# Designing a nanobody against a HicB-like antitoxin

Our target was a bacterial HicB-like antitoxin domain-containing protein, possibly just one domain of it.

Target sequence: MKTFILKVVLAEEEDGRWSASIPALSGCSSWGYSKQEALDNIKDAAEIYIEDMIDSGEGIPAPSDKLEVMEEPAVAVSL

Starting nanobody, numbered sequentially along the chain: QVQLVESGGGLVQAGGSLRLSCAASGFTFRIHNMYWYRQAPGKEREWVAAIKIRGGRTEYADSVKGRFTISRDNAKNTVYLQMNSLKPEDTAVYYCYVYVFGDYWGQGTQVTVSA

Here is the predicted structure of the unmutated complex.
């Protein structure tokens, strides 16, 4: 099992919904009616994105072996 | 250049069925949740159904639950809405929707259910 910590750009929109995207994964975006729903949705998108990268044999970011404090929204993806 | 093109609308009698299709292009279809909305004359656009990217999870508005079925075909970049047991209250323009760094809507397809 490998775990990836991916930074999330998370924003509350004018209409009250939440948008989410992962800059490290080109084209990976989602949204939700709440912050948590947006995070759940973007995590699902990231899981499929990384699964596709693994299946294609493309390089994926290595997990960090350092302890890091995340001061920004992030999702953990374990495959 | 995200594009969504709906089709399959028409005139049907109450109790009948229709199947809507939404052909998608210009984005990575399999990593985006897909949605159907509808707008009846003089009313606000309302959510109808959603299909998630994992496990085929689906969600429905209470007004259509048990009658409508959303599905997707990732190989064809297409989302469907099977509408059964149609009622006059289902008369609306139906829109396919996706969020890809912004909102994208199809042009809509008219569904008219006669008594």
């Amino acid at each position: 099992m490998k775990t990836f910590i991916l930074k999330v750009v998370l924003a509350e929109e004018e209409d009250g919904r939440w948008s989410a995207s992962i800059p490290a994964l080109s084209g990976c975006s989602s949204w939700g009616y709440s912050k948590q729903e947006a995070l759940d949705n973007i995590k699902d998108a990231a899981e499929i994105y990384i699964e596709d990268m693994i299946d294609s044999g493309e390089g994926i970011p290595a997990p960090s072996d350092k302890l890091e404090v995340m001061e920004e929204p992030a999702v953990a993806v374990s495959l | 250049q995200v594009q969504l093109v709906e089709s399959g609308g028409g005139l049907v009698q109450a109790g009948g069925s229709l199947r809507l299709s939404c052909a998608a292009s210009g984005f990575t279809f399999r990593i985006h949740n897909m949605y159907w909305y509808r707008q009846a004359p003089g009313k606000e656009r309302e959510w109808v159904a959603a299909i998630k990217i994992r496990g085929g999870r689906t969600e429905y508005a209470d007004s259509v639950k048990g009658r409508f079925t959303i599905s997707r075909d990732n190989a064809k970049n297409t989302v469907y809405l099977q509408m059964n047991s149609l009622k006059p209250e289902d008369t609306a323009v139906y829109y396919c929707y996706v969020y890809v760094f912004g909102d994208y809507w199809g042009q809509g397809t008219q569904v008219t259910v006669s008594a």

Every structure and every change in binding that follows is a computer's prediction, and none was observed in an experiment.

## 1. Y99F

Let's begin in the binder's CDR3, where Tyr99 lay against the target's strand residues Ser19, Ser29, Ser30 and Trp31. Y99F removed its hydroxyl.

So here's the deal with this variant: it was predicted to bind worse. Phe99 kept three of those partners but lost Ser29, so the smaller side chain probably covered this surface less well. The starting design remained the current lead.

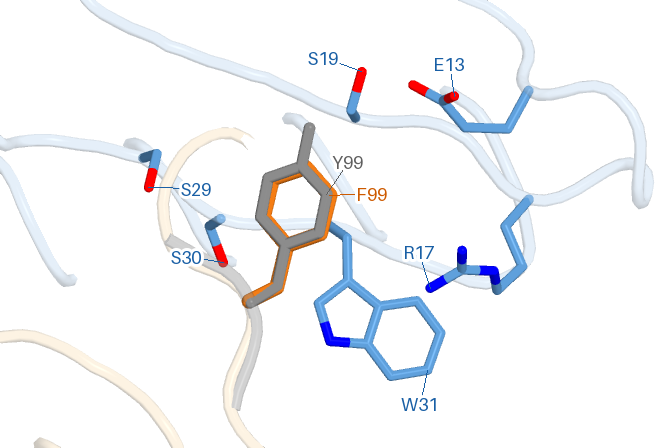
Y99F near target Ser19, Ser29, Ser30 and Trp31, with the old side chain gray, the new one orange and target residues blue. Only one of the repeated predictions is pictured each time, with dashes for its possible hydrogen bonds; the text counts only contacts that most of the models share.

## 2. V100H

Next door, the binder's Val100 only grazed target Ser29. V100H put a larger, polar ring there.

The predicted outcome was a gain of affinity, and this became the current lead. His100 rested on Gly27 in a target loop, where the lack of a side chain may leave room for a ring. Other contacts shifted too: binder Arg54 traded its salt bridge with target Asp44 for one with Glu51, and binder His32 lost a hydrogen bond to the target's Ser29 backbone.

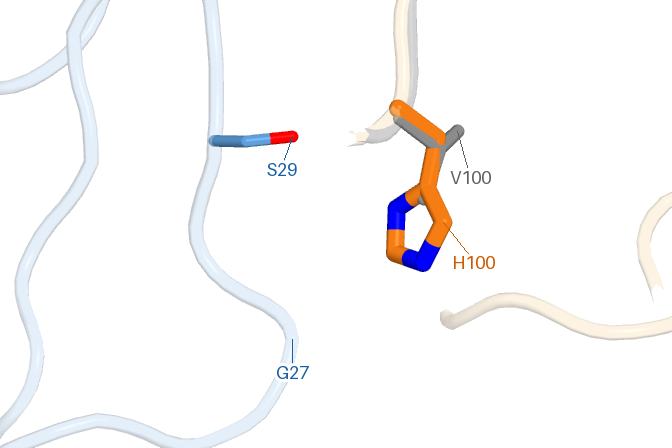
V100H beside target Gly27 and Ser29.

## 3. R54K and F101Y

In CDR2, Arg54 formed salt bridges with target Glu47 and Glu51 and touched Ile48. In CDR3, Phe101 covered target Ser21, Gly27, Cys28 and Ser29, with a backbone hydrogen bond to Ser29.

Carrying R54K and F101Y, the binder was expected to attach more firmly, so both changes entered the current lead. Lys54 lay along Asp44, Glu47 and Ile48 on the target helix, keeping the Glu47 salt bridge. Tyr101 added hydrogen bonds to the backbone of Gly27 and Cys28. Either change could have helped.

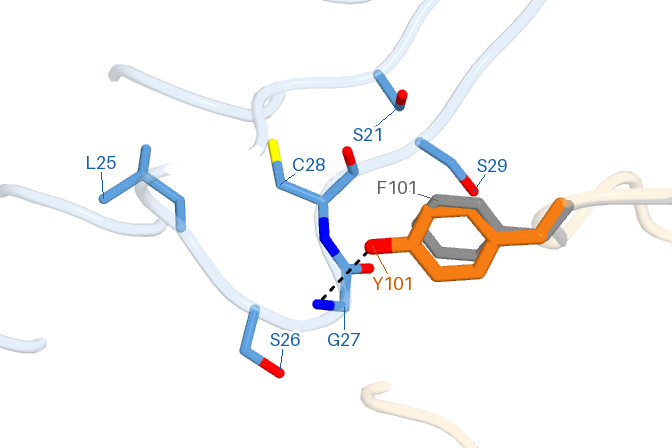
F101Y near target Ser21, Gly27, Cys28 and Ser29.

## 4. I31V and D103E

I31V shortened a CDR1 residue nestled against target Cys28, Ala45, Ile48 and Tyr49. D103E lengthened the CDR3 acid that paired with target Arg17.

Here's how this variant came out: it was modelled to bind worse, and we kept neither change. Val31 no longer reached Cys28. Glu103 still paired with Arg17, but came close to the target's negative Asp15. Looser packing, charge repulsion or both may have been responsible.

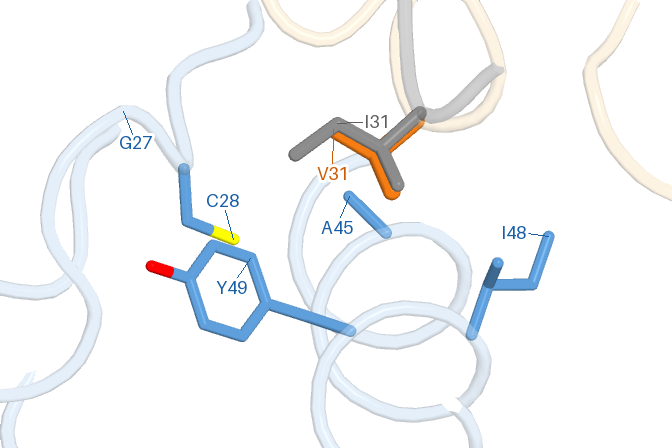
I31V near target Cys28, Ala45, Ile48 and Tyr49.

## 5. Y35F and Y97D

Two binder tyrosines leaned on target Trp31. Tyr35, in CDR1, also hydrogen-bonded to it, while Tyr97, in CDR3, hydrogen-bonded to target Arg17.

For Y35F with Y97D, the prediction was a large loss of affinity, and the current lead stood. The complex could not be modelled reliably, so we had no new contacts to read. Removing a hydroxyl and a ring together may have left Trp31 poorly supported.

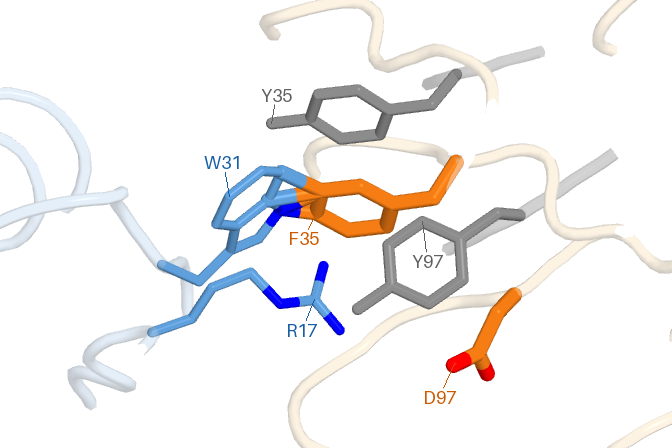
Y35F and Y97D with target Arg17 and Trp31.

## 6. K52Q and Y99T

K52Q neutralized the CDR2 lysine that formed a salt bridge with target Glu37. Y99T shrank the residue now covering target Ser19, Ser30 and Trp31.

With these changes, the binder was expected to hold on far less firmly, and both were dropped. Again, no trustworthy arrangement emerged. Glutamine cannot form a salt bridge and threonine covers much less than a ring, but we could not separate those possible costs.

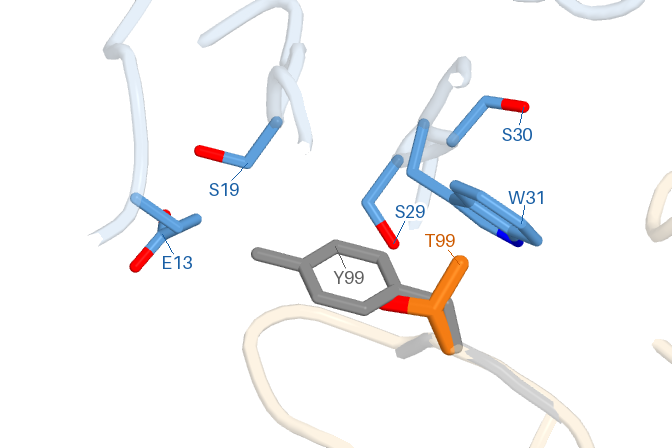
Y99T laid onto the earlier design's pose, near target Ser19, Ser30 and Trp31.

## 7. Y101I

Now back to the binder's Tyr101, which lay over target Ser21, Gly27 and Ser29 and hydrogen-bonded to the backbone of Gly27 and Cys28. Y101I substituted a branched, aliphatic side chain.

The story for this variant was weaker predicted binding, so tyrosine stayed. Ile101 retained only its backbone hydrogen bond to Ser29. Binder His32 and Tyr99 picked up contacts with that serine, apparently too little to compensate. This patch seemed to suit a flat ring.

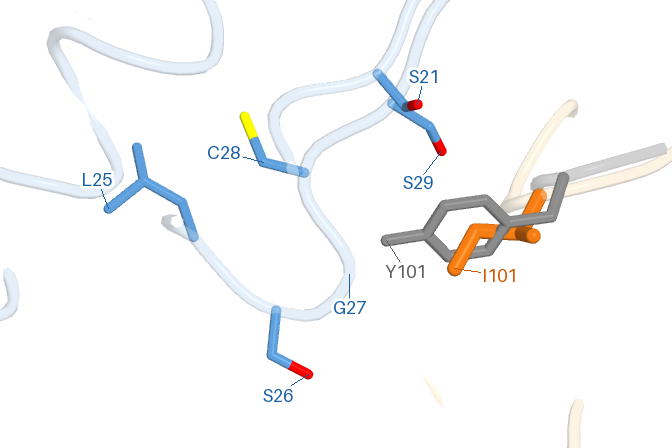
Y101I near target Ser21, Gly27, Cys28 and Ser29.

## 8. I53H and Y99R

In CDR2, Ile53 sat against Asp44, Ala45 and Ile48 on the target helix, while the binder's Tyr99 covered target Ser19, Ser30 and Trp31. I53H and Y99R made both positions more polar.

The computed outcome was a large drop in affinity, leaving the current lead in place. The binder's position was too uncertain to interpret. Histidine might have fitted poorly against the helix, or arginine might have been repelled by target Arg17, but those were guesses.

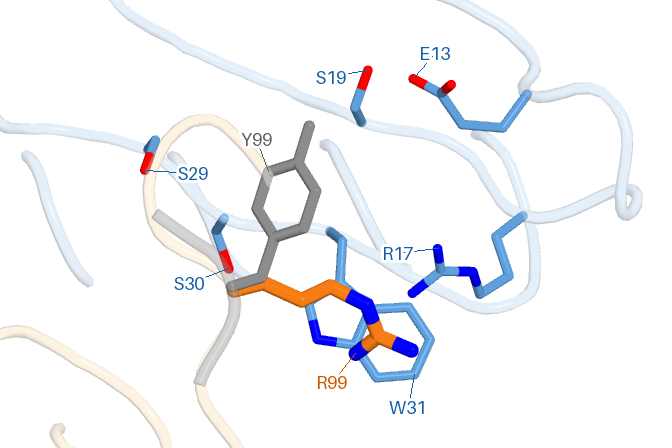
Y99R laid onto the earlier design's pose, near target Arg17, Ser19, Ser30 and Trp31.

## 9. Y35F and Y101W

Y35F again removed the hydroxyl from the tyrosine bonded to target Trp31. This time it came with Y101W, enlarging the ring that hydrogen-bonded to the target's Gly27 and Cys28 backbone.

Carrying this pair, the binder was predicted to attach far less firmly, and we kept neither. Phe35 still touched Trp31, and Trp101 covered Ser21, Gly27, Cys28 and Ser29, but their hydrogen bonds were gone, including the backbone bond to Ser29. Packing alone was apparently insufficient. Notice that both variants containing Y35F fared badly, although neither tested it alone.

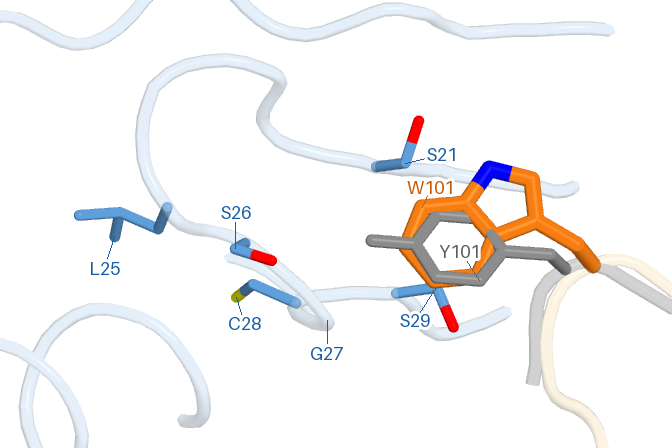
Y101W near target Ser21, Gly27, Cys28 and Ser29.

## 10. I53V and Y101F

I53V trimmed the side chain touching target Asp44, Ala45 and Ile48. Y101F restored the original ring beside the target's Gly27 and Cys28.

So what about this variant? It was predicted to bind about the same, and the current lead stayed. Val53 lost Ala45. Phe101 gave up the bonds to Gly27 and Cys28 but kept its packing and its backbone bond to Ser29. Meanwhile, binder Asn33 gained a hydrogen bond to target Asn41, and Tyr99 touched Ser29. Those gains may have offset the losses, or the hydroxyl at 101 may simply have mattered little.

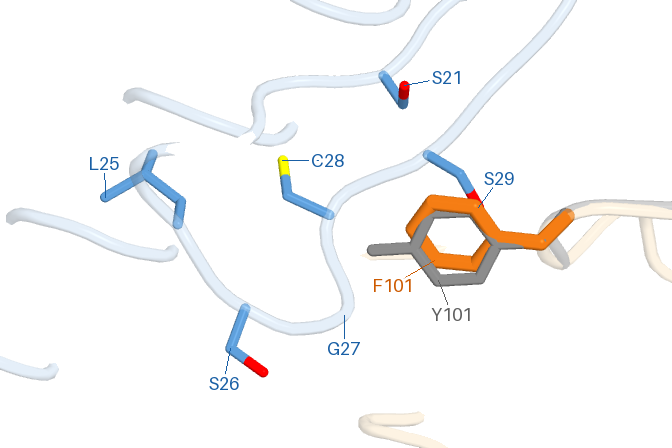
Y101F near target Ser21, Gly27, Cys28 and Ser29.

## 11. R30H

Over in CDR1, Arg30 formed a salt bridge with Asp52 on the target helix. R30H offered a shorter, mostly neutral side chain.

The predicted outcome was essentially no change in affinity, and arginine stayed. His30 hydrogen-bonded to the same aspartate, suggesting that a polar partner could serve here without a full charge.

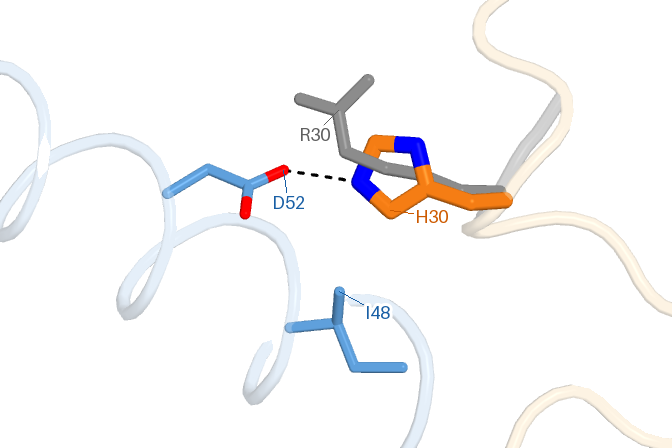
R30H near target Ile48 and Asp52.

## 12. K54R and D103L

K54R returned arginine to the position lying along target Asp44, Glu47 and Ile48. D103L replaced the acid paired with target Arg17 with a hydrophobic residue.

With both in place, the binder was expected to grip far less firmly, so the current lead stood. Arg54 bridged to Glu47 and Glu51 but left Asp44. Leu103 touched Trp31 and lost the Arg17 salt bridge. Since earlier leads had tolerated Arg54, that lost bridge was the likelier culprit, though it was not isolated.

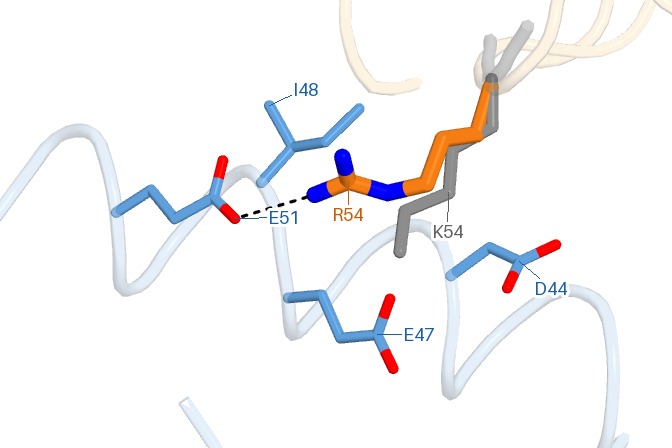
K54R near target Asp44, Glu47, Ile48 and Glu51.

## 13. I53P and Y97R

I53P put a rigid proline where isoleucine met target Asp44, Ala45 and Ile48. Y97R put a positive charge where tyrosine hydrogen-bonded to target Arg17 and leaned on Trp31.

Here's the deal with this pair: it was modelled to bind far worse and was set aside. Pro53 reached only Ile48, and binder Lys54 lost its packing on Glu47. Arg97 still touched Trp31 but sat close to Arg17. Reduced helix contact and repulsion between the arginines were both plausible causes.

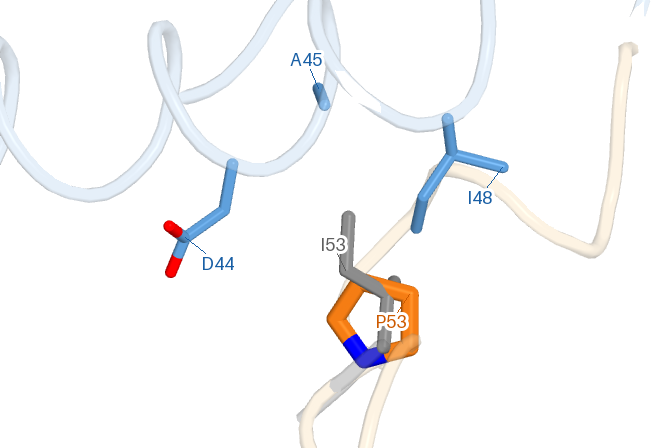
I53P near target Asp44, Ala45 and Ile48.

## 14. Y97M and Y99W

Y97M exchanged the tyrosine contacting target Arg17 and Trp31 for a flexible, neutral chain. Y99W enlarged the ring over target Ser19, Ser30 and Trp31.

The prediction was a gain of affinity, and both changes joined the current lead. Met97 only brushed its two partners. Trp99 kept the tyrosine's contacts, extended to Glu13 and Arg17, and hydrogen-bonded to the Ser30 backbone. That broader coverage probably drove the gain, perhaps with methionine making room, but neither change was tried alone.

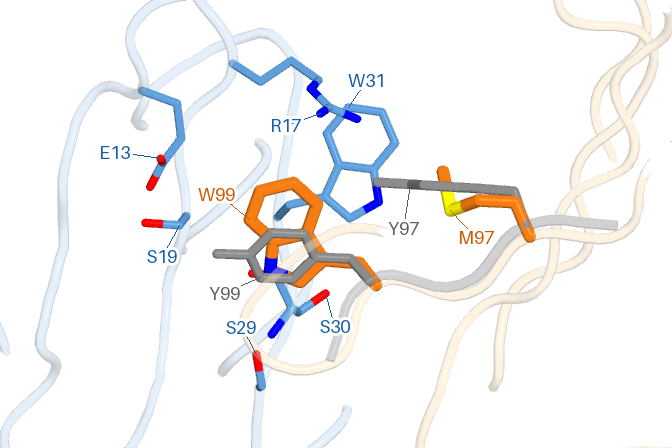
Y97M and Y99W near target Glu13, Arg17, Ser19, Ser30 and Trp31.

## 15. K54P

The binder's Lys54 still lay along target Asp44, Glu47 and Ile48, forming a salt bridge with Glu47. K54P removed both its length and its charge.

Carrying K54P, the binder was expected to attach less firmly, so lysine stayed. Pro54 touched only Asp44. This acidic stretch of helix seemed to prefer a long, positive side chain, although proline may also have strained the binder's loop.

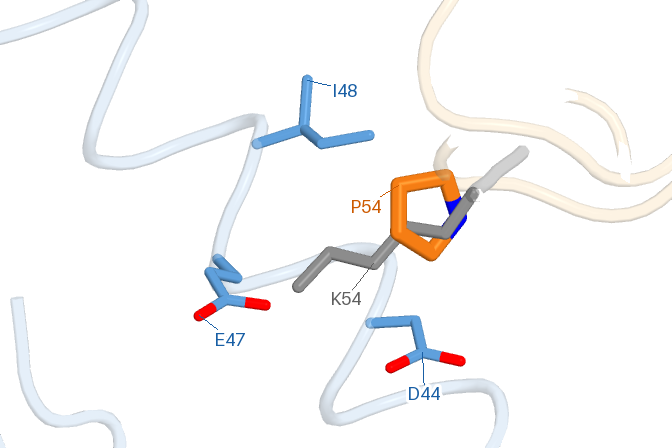
K54P near target Asp44, Glu47 and Ile48.

## 16. R30W and I53E

R30W placed a bulky ring where arginine touched target Ile48 and paired with Asp52. I53E placed an acid where isoleucine met target Asp44, Ala45 and Ile48.

This variant was predicted to bind far worse, and we kept neither change. Trp30 spread over Ile48, Tyr49 and Asp52 without the salt bridge. Glu53 put a negative charge beside Asp44. Binder Ile31 also lost target Ala45, and Lys54 lost Asp44. Charge repulsion was a likely contributor, though the tryptophan may have shared the blame.

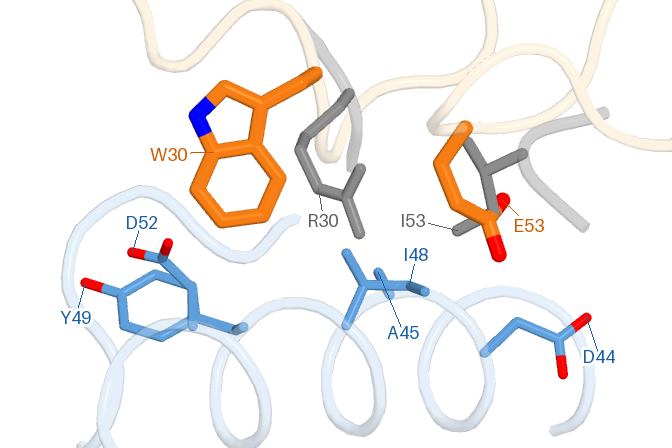
R30W and I53E near target Asp44, Ala45, Ile48, Tyr49 and Asp52.

## What this target wants

The best design was variant 14, carrying R54K, Y97M, Y99W, V100H and F101Y. It was predicted to bind far better than the starting nanobody, with a confidently modelled interface.

Final sequence: QVQLVESGGGLVQAGGSLRLSCAASGFTFRIHNMYWYRQAPGKEREWVAAIKIKGGRTEYADSVKGRFTISRDNAKNTVYLQMNSLKPEDTAVYYCMVWHYGDYWGQGTQVTVSA

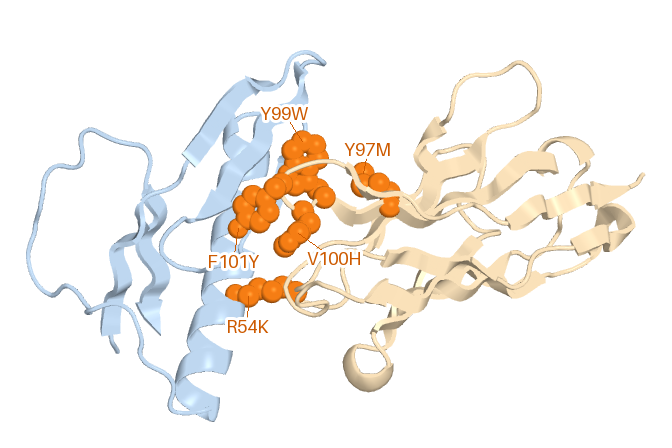
The whole final complex, with the target pale blue, the binder pale orange and side chains that differ from the start as orange spheres.

So what should you take away? On the target's strands and neighbouring loop, the predictions favored rings that could also hydrogen-bond. That meant binder Trp99 spanning Glu13, Arg17, Ser19, Ser30 and Trp31, and Tyr35 bonded to Trp31. Around target Gly27, they favored His100 and either tyrosine or phenylalanine at 101, with its backbone bond to Ser29 intact. Binder Asp103 supplied a short acid for Arg17.

On the helical side, they favored hydrophobic residues ringed by positive charges. Binder Ile31 and Ile53 covered target Ala45 and Ile48, while Lys52 paired with Glu37, Lys54 with Glu47, Arg57 with Asp44 and Arg30 with Asp52. Histidine served about as well at 30, and Arg57 was never varied.

The predictions argued against smaller side chains at 99, isoleucine at 101 and proline at 54. With less certainty, because these changes came in pairs, they also argued against losing the Tyr35 hydroxyl or the Asp103 charge, and against placing like charges beside the target's Arg17, Asp15 or Asp44.